The target is a ribosomal protein eL8/eL30/eS12/Gadd45 domain-containing protein from Aquificota.

Target sequence: MGCLENKKLRKLGVSKENVKENLKKQIVNFLQLGWRSRQIKIGFDDSIKEIRKGKKGFLIVAEDIAERTKRNILREHKGEYFQIFKKAEIGHFLGRGEVGIIFVPETKFGLKLKNLLKQYLQLDTRR

Starting antibody Fv, numbered sequentially along each chain: VH: QVQLVQSGAEVKKPGASVKVSCKASGYFFIGFPIHWVRQAPGQGLEWMGYIWALFNVAKYNEKFRGKATMTSDTSASTAYMELSSLRSDDTAVYYCARTSDSSFSFLYWGQGTTVTVSS VL: DIVMTQSPSTLSASVGDRVTITCKASQDIGDDLAWYQQKPGKAPKLLISDATSLESGVPSRFSGSGSGTEFTLTISSLQPDDFATYFCQQVDELPFTFGQGTKLEIK

A model of the two together, with the target as the first chain:
């Protein structure tokens, strides 16, 4: 998105770090809303069930997920996935124990969340 | 087809407040700030500030700090500007605007909302 | 704040004339300048971005030039549709200030 380049951010009076922090907060808010409203599935078992039903969507995979678990879910899911949080962080945001995998269906909600994730990760790689 | 559609004209008494809306469509709403621009009758354009839904944070031209409050509702893809303690010199057309994808020039404009403050 | 000073404030001209409007910034803004056209009762319309880049759909008789502190908008052969008020705006740093405007009137 054109507004997130460093030059553009300085002209708008914001730092890259502030943009990253607020993007992350928005992603957390969306995940919490999605969980409360049953718009996301959490955990390996619930996620793979949706994938095997042929539901279109994407995954959020914990950064510290076991490599075997990541390999197993990605064998079934050929679409996009994002890594942004550790499993303890996801658990904390959702008021649960550790969460390694989230499946997000391709709804209007899911597409908004995907856009946030892409924007955040674009900034993260450009530090 | 980026489009910004503003709420209708308002007539207010001094001391009242008014909240102008700007509904955005055709683009990723939170990815671009919504800017607000004032034009008093027969006068030039004044940049008032912006609201960036991504941050839920506004930046103000210092001239309008305390007068204007800029907010957004991401679920409605709508930006708002509230003007408080209205005076007759707040009478103006208020525009919302968005930049082009490649510059900070304002390519997309709402149709304007006339706010008239009179006793 | 960066002060943008336009000249002239009012310009009378005839169809077919070449007209030039000048905008001066109180400090170096590079090429971070936009030009707008506004007709009565309408929102401003972006003509030029980045001092010289003509926006899509804007007639080629419009051109922008300059950098740093001095900028010009030129209309090479004035048409009836061009009678309007013109504004420059710097977009180098907040607040993104406008010039006071130039009213282009029929002679």
């Amino acid at each position: 998105m054109g507004c997130l380049e460093n030059k553009k951010l300085r002209k708008l009076g914001v730092s890259k770090e502030n943009v990253k922090e607020n993007l992350k907060k928005q992603i957390v808010n969306f995940l919490q809303l999605g969980w409360r409203s049953r718009q996301i599935k959490i955990g390996f078992d619930d996620s793979i069930k949706e994938i095997r039903k042929g539901k279109k969507g994407f995954l959020i995979v914990a950064e510290d997920i076991a490599e075997r678990t990541k390999r197993n879910i990605l064998r079934e899911h050929k679409g996009e996935y994002f890594q942004i949080f550790k499993k303890a962080e996801i658990g904390h945001f959702l008021g649960r124990g550790e969460v390694g995998i989230i499946f997000v269906p391709e709804t209007k909600f899911g597409l908004k969340l995907k856009n946030l994730l892409k924007q955040y990760l674009q900034l993260d790689t450009r530090r | 087809q980026v489009q910004l559609v503003q709420s209708g004209a308002e007539v207010k008494k001094p001391g009242a407040s008014v909240k102008v809306s700007c509904k955005a469509s055709g683009y990723f709403f939170i990815g671009f700030p919504i800017h607000w621009v004032r034009q008093a009758p027969g006068q030039g354009l004044e940049w008032m500030g912006y609201i960036w839904a991504l941050f839920n944070v506004a930046k103000y031209n210092e001239k309008f700090r305390g007068k204007a409050t800029m907010t957004s509702d991401t679920s409605a893809s709508t930006a708002y500007m509230e003007l408080s303690s209205l005076r007759s010199d707040d009478t103006a057309v208020y525009y919302c605007a968005r930049t082009s994808d490649s510059s900070f020039s304002f390519l997309y404009w709402g149709q304007g909302t006339t706010v008239t403050v009179s006793s | 704040d960066i002060v943008m000073t336009q000249s002239p404030s009012t310009l009378s001209a005839s169809v077919g004339d070449r007209v030039t409007i000048t905008c001066k910034a109180s400090q170096d803004i590079g090429d971070d300048l936009a030009w707008y056209q506004q007709k009565p009762g309408k929102a401003p319309k972006l003509l030029i971005s980045d001092a010289t880049s003509l926006e899509s759909g804007v007639p080629s008789r419009f051109s922008g030039s300059g950098s740093g502190t001095e900028f010009t908008l030129t209309i090479s052969s004035l048409q009836p549709d061009d009678f309007a008020t013109y504004f420059c705006q710097q977009v180098d740093e907040l607040p993104f200030t406008f010039g006071q405007g130039t009213k282009l009137e029929i002679k």

All structures and binding outcomes here are computational predictions, and none has been measured.

Does heavy-chain Y50P compromise predicted recognition of the target?

Prediction: Yes, recognition is compromised. In CDR-H2, Y50 rests against target L12 and hydrogen-bonds to its backbone. The mutant cannot be placed reliably on the target, but proline has neither tyrosine's reach nor its hydroxyl, so it probably gives up both interactions. The starting design remains the reference, the best design so far, on which each new mutant is built.

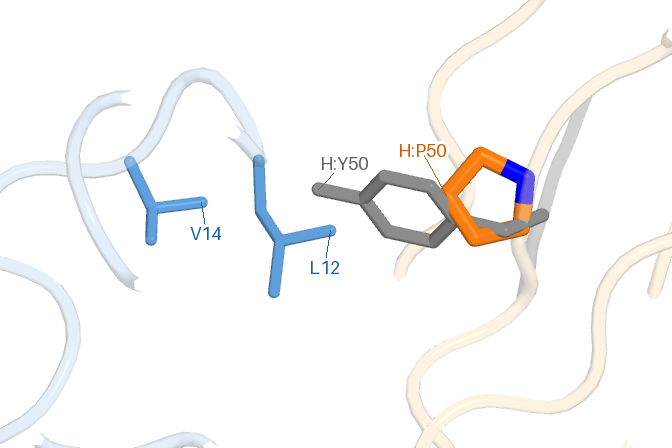
Heavy-chain Y50P overlaid on the reference pose, with the old side chain gray, the new one orange and target L12 and V14 blue. Only one of the repeated predictions is pictured each time, with dashes for its possible hydrogen bonds; a bond that most other predictions lack is treated as absent in the text.

Claim: the heavy-chain F55I mutant and the reference are expected to bind about equally. True or false?

Prediction: False; the mutant binds better. F55 in CDR-H2 touches target V19, while isoleucine keeps that contact and also meets target N22. A compact, branched hydrocarbon seems to fit this helix better than a flat ring. F55I is carried forward into the new reference.

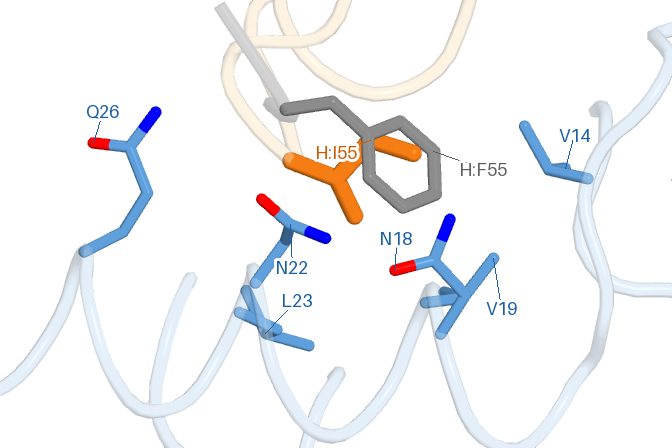
Heavy-chain F55I beside target V14, N18, V19, N22, L23 and Q26.

Does the mutant with heavy-chain F28T and W52F retain less predicted affinity than the reference?

Prediction: No, it retains about the same. In CDR-H1, F28 lies against target N115 and Q119, whereas threonine only grazes N115. In CDR-H2, W52 contacts target C3, L4, L9 and L12, and phenylalanine keeps just L4 and L12. The lost packing appears dispensable, although the substitutions could mask each other's effects. Neither is kept.

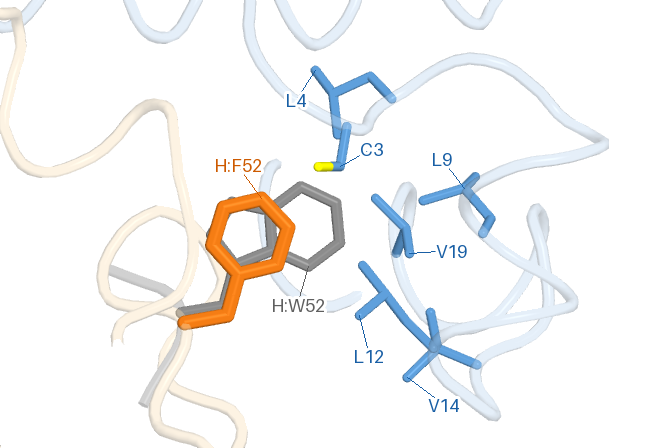
Heavy-chain W52F among target C3, L4, L9 and L12.

What verdict would you give heavy-chain K59R for predicted binding?

Prediction: Neutral; binding is about flat. At this CDR-H2 position, lysine and arginine both hydrogen-bond to the backbone of target G13, in a loop. Each is a long, positively charged donor, which likely makes them interchangeable here. The reference keeps K59.

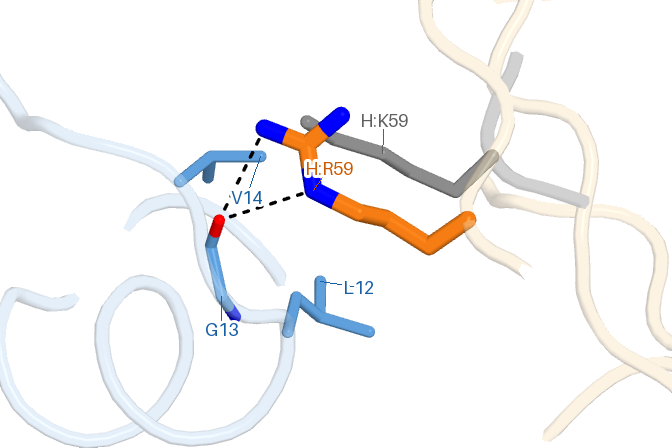
Heavy-chain K59R next to target L12, G13 and V14.

Heavy-chain F28W: keep or toss, going by modelled binding?

Prediction: Either; binding is essentially unaffected. The larger ring stays on target Q119 and exchanges N115 for L116. Elsewhere, heavy-chain P33 and W52 lose touch with target C3, and the backbone of heavy-chain D101 loses its hydrogen bond to target K8. These changes may cancel, or each may matter little. The reference stands.

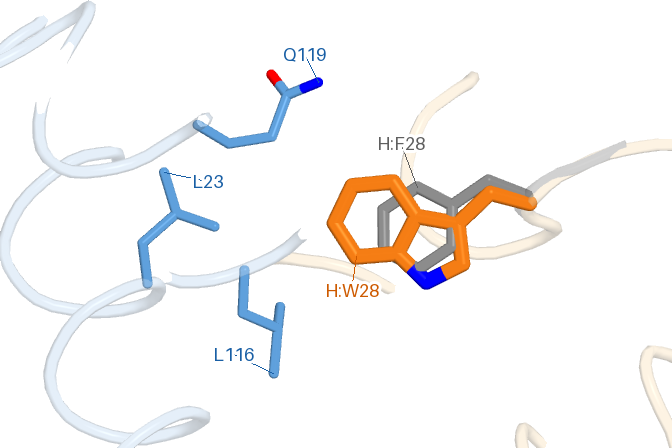
Heavy-chain F28W near target L23, L116 and Q119, with the earlier binder overlaid on the mutant's pose.

Does heavy-chain F104W compromise predicted recognition of the target?

Prediction: No, recognition is much the same. Either ring at this CDR-H3 position sits against target K8, K11 and L12, so phenylalanine seems large enough already. The mutant loses the heavy-chain P33 contact with target C3 and the heavy-chain D101 backbone bond to target K8, at no evident net cost. F104 stays.

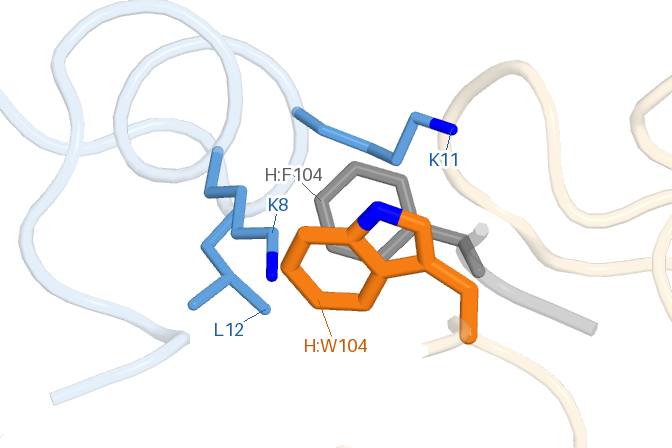
Heavy-chain F104W with target K8, K11 and L12.

Claim: a mutant carrying heavy-chain L54W and I55V is expected to bind about as well as the reference. True or false?

Prediction: False; the mutant binds worse. L54 in CDR-H2 touches target L23, and tryptophan adds target L4 and Q119, with a hydrogen bond from its own backbone to Q26. Valine keeps target V19 but replaces isoleucine's packing against N22 with a backbone hydrogen bond. Heavy-chain P33 and D101 again lose their contacts with target C3 and K8.

Touching more of the target does not guarantee a better fit. The tryptophan may be too bulky or the valine too short, and this mutant cannot tell us which. Both are dropped.

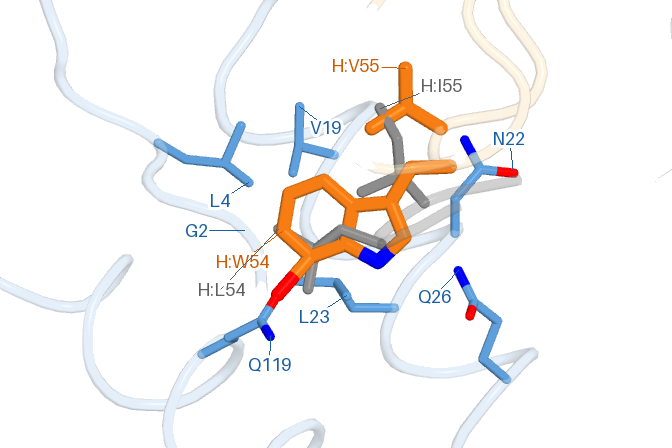
Heavy-chain L54W and I55V amid target L4, V19, N22, L23, Q26 and Q119.

Does the mutant with heavy-chain Y50I and K59T retain less predicted affinity than the reference?

Prediction: Yes, it retains far less. Y50 and K59 normally hydrogen-bond to the target backbone at L12 and G13, respectively. Isoleucine's side chain cannot make such a bond, and threonine may be too short to reach. No dependable pose emerges to confirm this, and the pair alone cannot apportion the loss. The reference is unchanged.

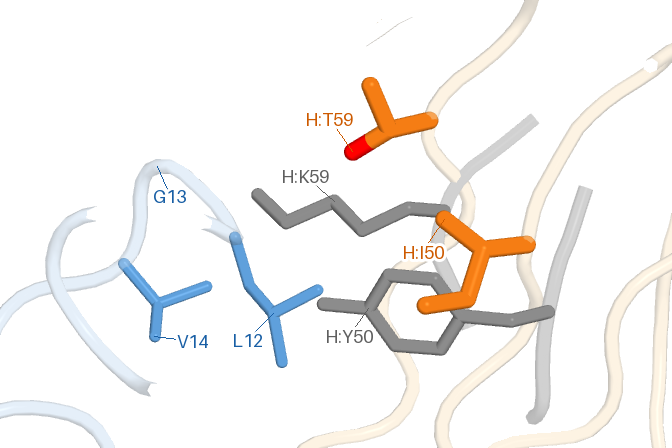
Heavy-chain Y50I and K59T beside target L12, G13 and V14.

What verdict would you give heavy-chain Y50I alone for predicted binding?

Prediction: Unfavourable; binding goes down sharply. Even with heavy-chain K59 intact, the mutant's position on the target is uncertain, so Y50I is enough to do great damage. Together with Y50P, this suggests that hydrophobicity alone does not satisfy target L12, and that tyrosine's ring, its hydroxyl or both are needed. Y50 stays.

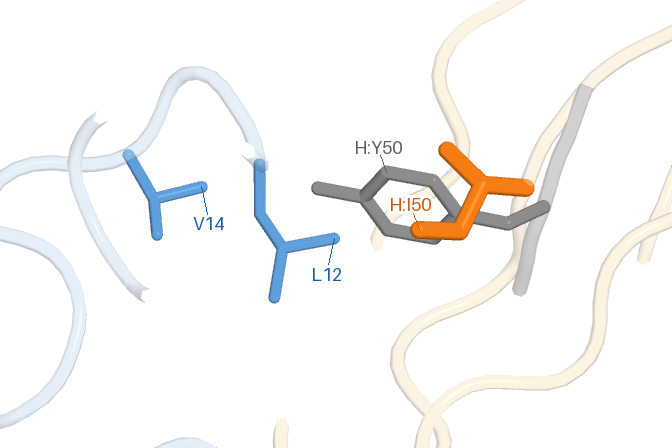
Heavy-chain Y50I overlaid on the reference pose, near target L12 and V14.

Heavy-chain L54I: keep or toss, going by modelled binding?

Prediction: Either; binding hardly changes. Isoleucine preserves leucine's contact with target L23, and its backbone hydrogen-bonds to target Q26. The side chains match in size and hydrophobicity, which plausibly explains the tie, and the added bond brings no clear benefit. The reference keeps L54.

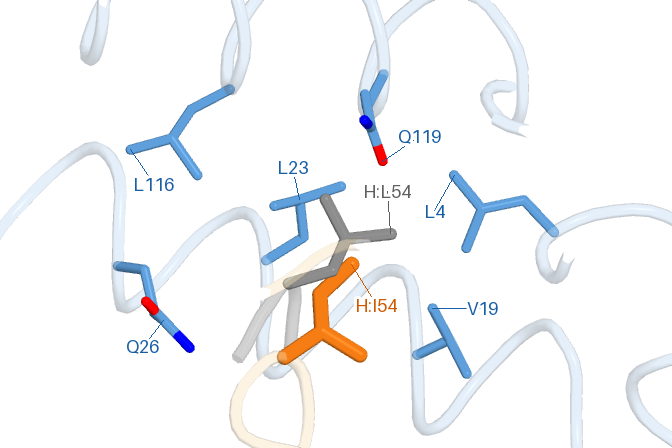
Heavy-chain L54I with target V19, L23, Q26 and their neighbours.

Does heavy-chain I55H compromise predicted recognition of the target?

Prediction: Yes, recognition is severely compromised. I55 nestles against target V19 and N22, while the histidine mutant yields no trustworthy pose. A polar ring is presumably a poor partner for valine, and the earlier comparison with phenylalanine also pointed to an aliphatic side chain here. I55 stays.

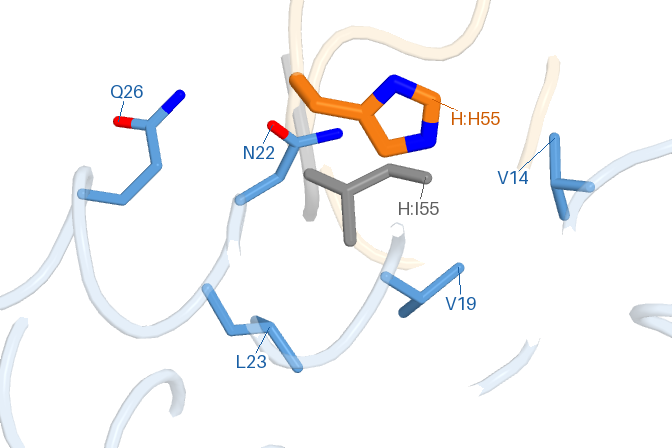
Heavy-chain I55H beside target V14, V19, N22, L23 and Q26.

Claim: a mutant with heavy-chain W52Y and light-chain L94Q is expected to bind about as well as the reference. True or false?

Prediction: False; the mutant binds far better. In CDR-L3, light-chain L94 simply leans on target L12, whereas glutamine hydrogen-bonds to the target backbone at K11 and L12. Heavy-chain Y52 keeps tryptophan's contact with target L12, gives up C3, L4 and L9, and gains V19.

The pose also shifts. Heavy-chain F28 leaves target N115 and gains Q26 and F30, the backbone of heavy-chain G31 bonds to target Q119, and heavy-chain P33 loses target C3. The gain could come from the new hydrogen bonds, the repositioning or both, so this mutant credits neither substitution alone. Both enter the new reference.

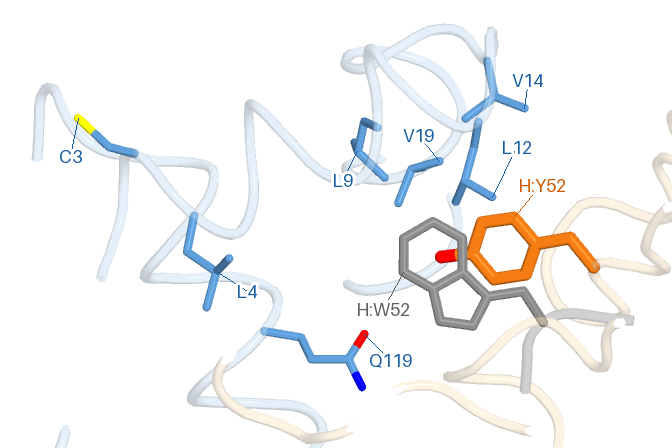
Heavy-chain W52Y among target C3, L4, L9, L12 and V19.

Does the mutant with heavy-chain L54Y and S102T retain less predicted affinity than the reference?

Prediction: Yes, it retains far less. L54 now lies against target V19, N22 and L23. Tyrosine keeps L23, reaches target M1, L4 and Q119, and hydrogen-bonds to Q119 and, through its backbone, Q26. In CDR-H3, S102 only brushes target L4, and threonine makes no lasting contact.

As the pose moves, heavy-chain Y52 gains target L4, and light-chain D92 gains a salt bridge and a backbone hydrogen bond to target R10. However, heavy-chain F28 loses target Q26, F30 and L116. A large ring at heavy-chain 54 may push the binder out of position, though S102T cannot be cleared. Neither is kept.

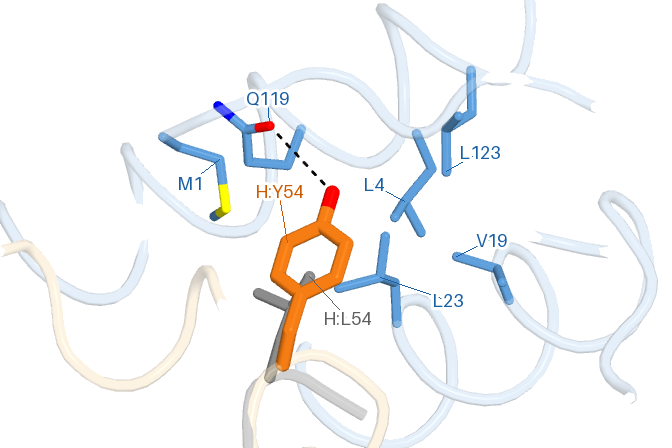
Heavy-chain L54Y near target M1, L4, V19, L23 and Q119, with the earlier binder overlaid on the mutant's pose.

What verdict would you give light-chain Q94L for predicted binding?

Prediction: Unfavourable; binding goes down. Leucine touches target L12 but cannot supply glutamine's hydrogen bonds to the K11 and L12 backbone. Heavy-chain F28, G31 and F32 also lose their contacts with target Q26, Q119 and N115, respectively. Because heavy-chain Y52 remains, this reversal isolates a contribution from Q94, probably through its amide, without ruling out one from Y52. The reference keeps Q94.

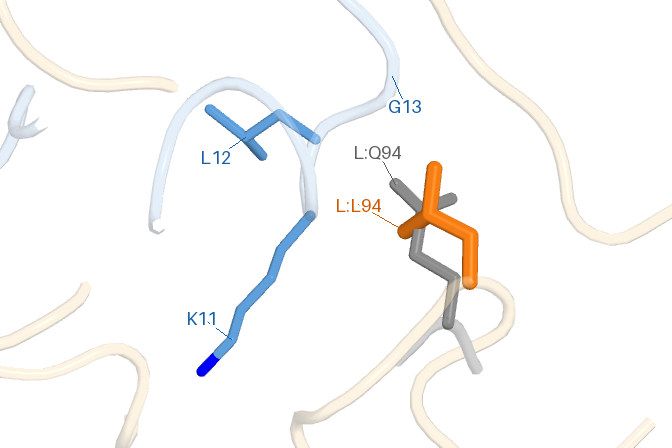
Light-chain Q94L next to target K11, L12 and G13.

Heavy-chain G31L: keep or toss, going by modelled binding?

Prediction: Keep; binding improves. G31 in CDR-H1 offers only a backbone hydrogen bond to target Q119, while leucine lays a side chain against N115 and Q119. Heavy-chain F28 trades target Q26 for K112, and light-chain D92 forms a salt bridge and a backbone hydrogen bond with target R10. Heavy-chain F32 and Y52 lose target N115 and V19, respectively. Covering helix surface that glycine cannot reach, along with the new charge pair, plausibly outweighs those losses. G31L joins the reference.

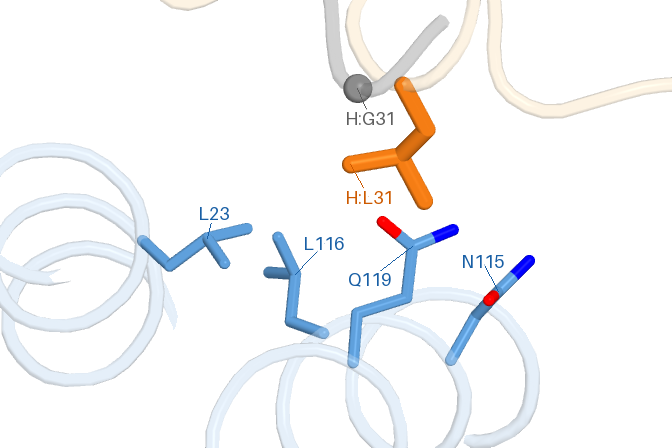
Heavy-chain G31L with target L23, N115, L116 and Q119.

Does heavy-chain I55L compromise predicted recognition of the target?

Prediction: No, recognition is about the same. Both isomers contact target V14, N18, V19 and N22, although heavy-chain L31 slips off target Q119 in the mutant. The site appears to accept an aliphatic side chain of this size wherever it branches. The reference keeps I55.

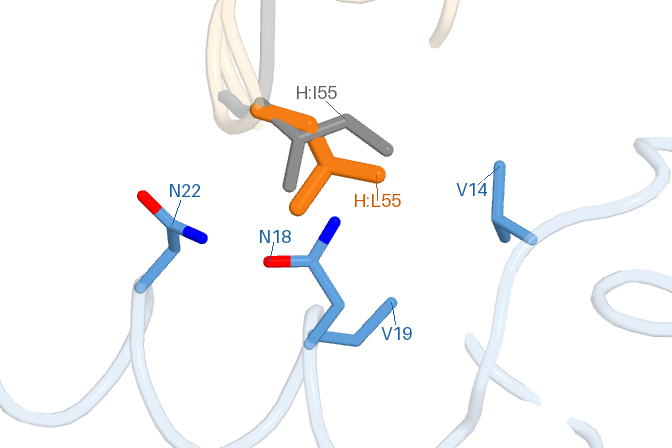
Heavy-chain I55L beside target V14, N18, V19 and N22.

The best design overall carries heavy-chain G31L, W52Y and F55I with light-chain L94Q, and it is predicted to bind far better than the start.

Its sequence: VH: QVQLVQSGAEVKKPGASVKVSCKASGYFFILFPIHWVRQAPGQGLEWMGYIYALINVAKYNEKFRGKATMTSDTSASTAYMELSSLRSDDTAVYYCARTSDSSFSFLYWGQGTTVTVSS VL: DIVMTQSPSTLSASVGDRVTITCKASQDIGDDLAWYQQKPGKAPKLLISDATSLESGVPSRFSGSGSGTEFTLTISSLQPDDFATYFCQQVDEQPFTFGQGTKLEIK

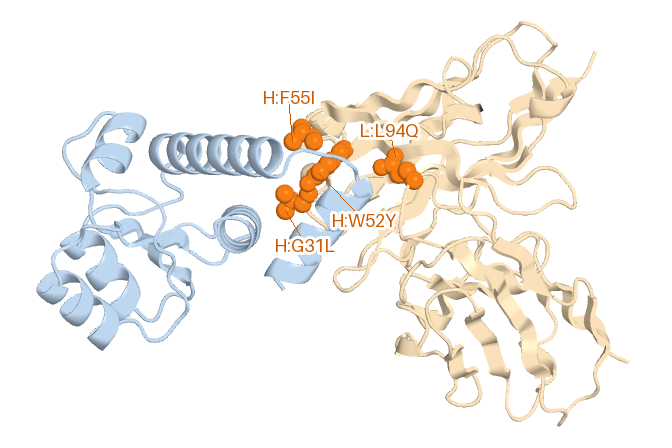
The whole final complex, with the target pale blue, the binder pale orange and the side chains that differ from the start as orange spheres.

The predictions favour a binder that surrounds target L12 while hydrogen-bonding to the backbone from K11 to G13. That calls for tyrosine at heavy-chain 50, glutamine at light-chain 94 and a long donor, lysine or arginine, at heavy-chain 59, with the rings of heavy-chain Y52 and F104 close by. Light-chain D32 pairs with target K7 and K11, and light-chain D92 with target R10, though no mutant tests these charges.

Along the target helices, the predictions favour medium-sized aliphatic side chains: isoleucine or leucine at heavy-chain 54 and 55, facing target V19, N22 and L23, and leucine at heavy-chain 31, facing target N115 and Q119. Enlarging heavy-chain F28 or F104 to tryptophan brings no expected gain. The choices to avoid are proline or isoleucine at heavy-chain 50, leucine at light-chain 94 and aromatic rings at heavy-chain 55, especially histidine. Large rings at heavy-chain 54 are also suspect, although they appear only alongside other substitutions.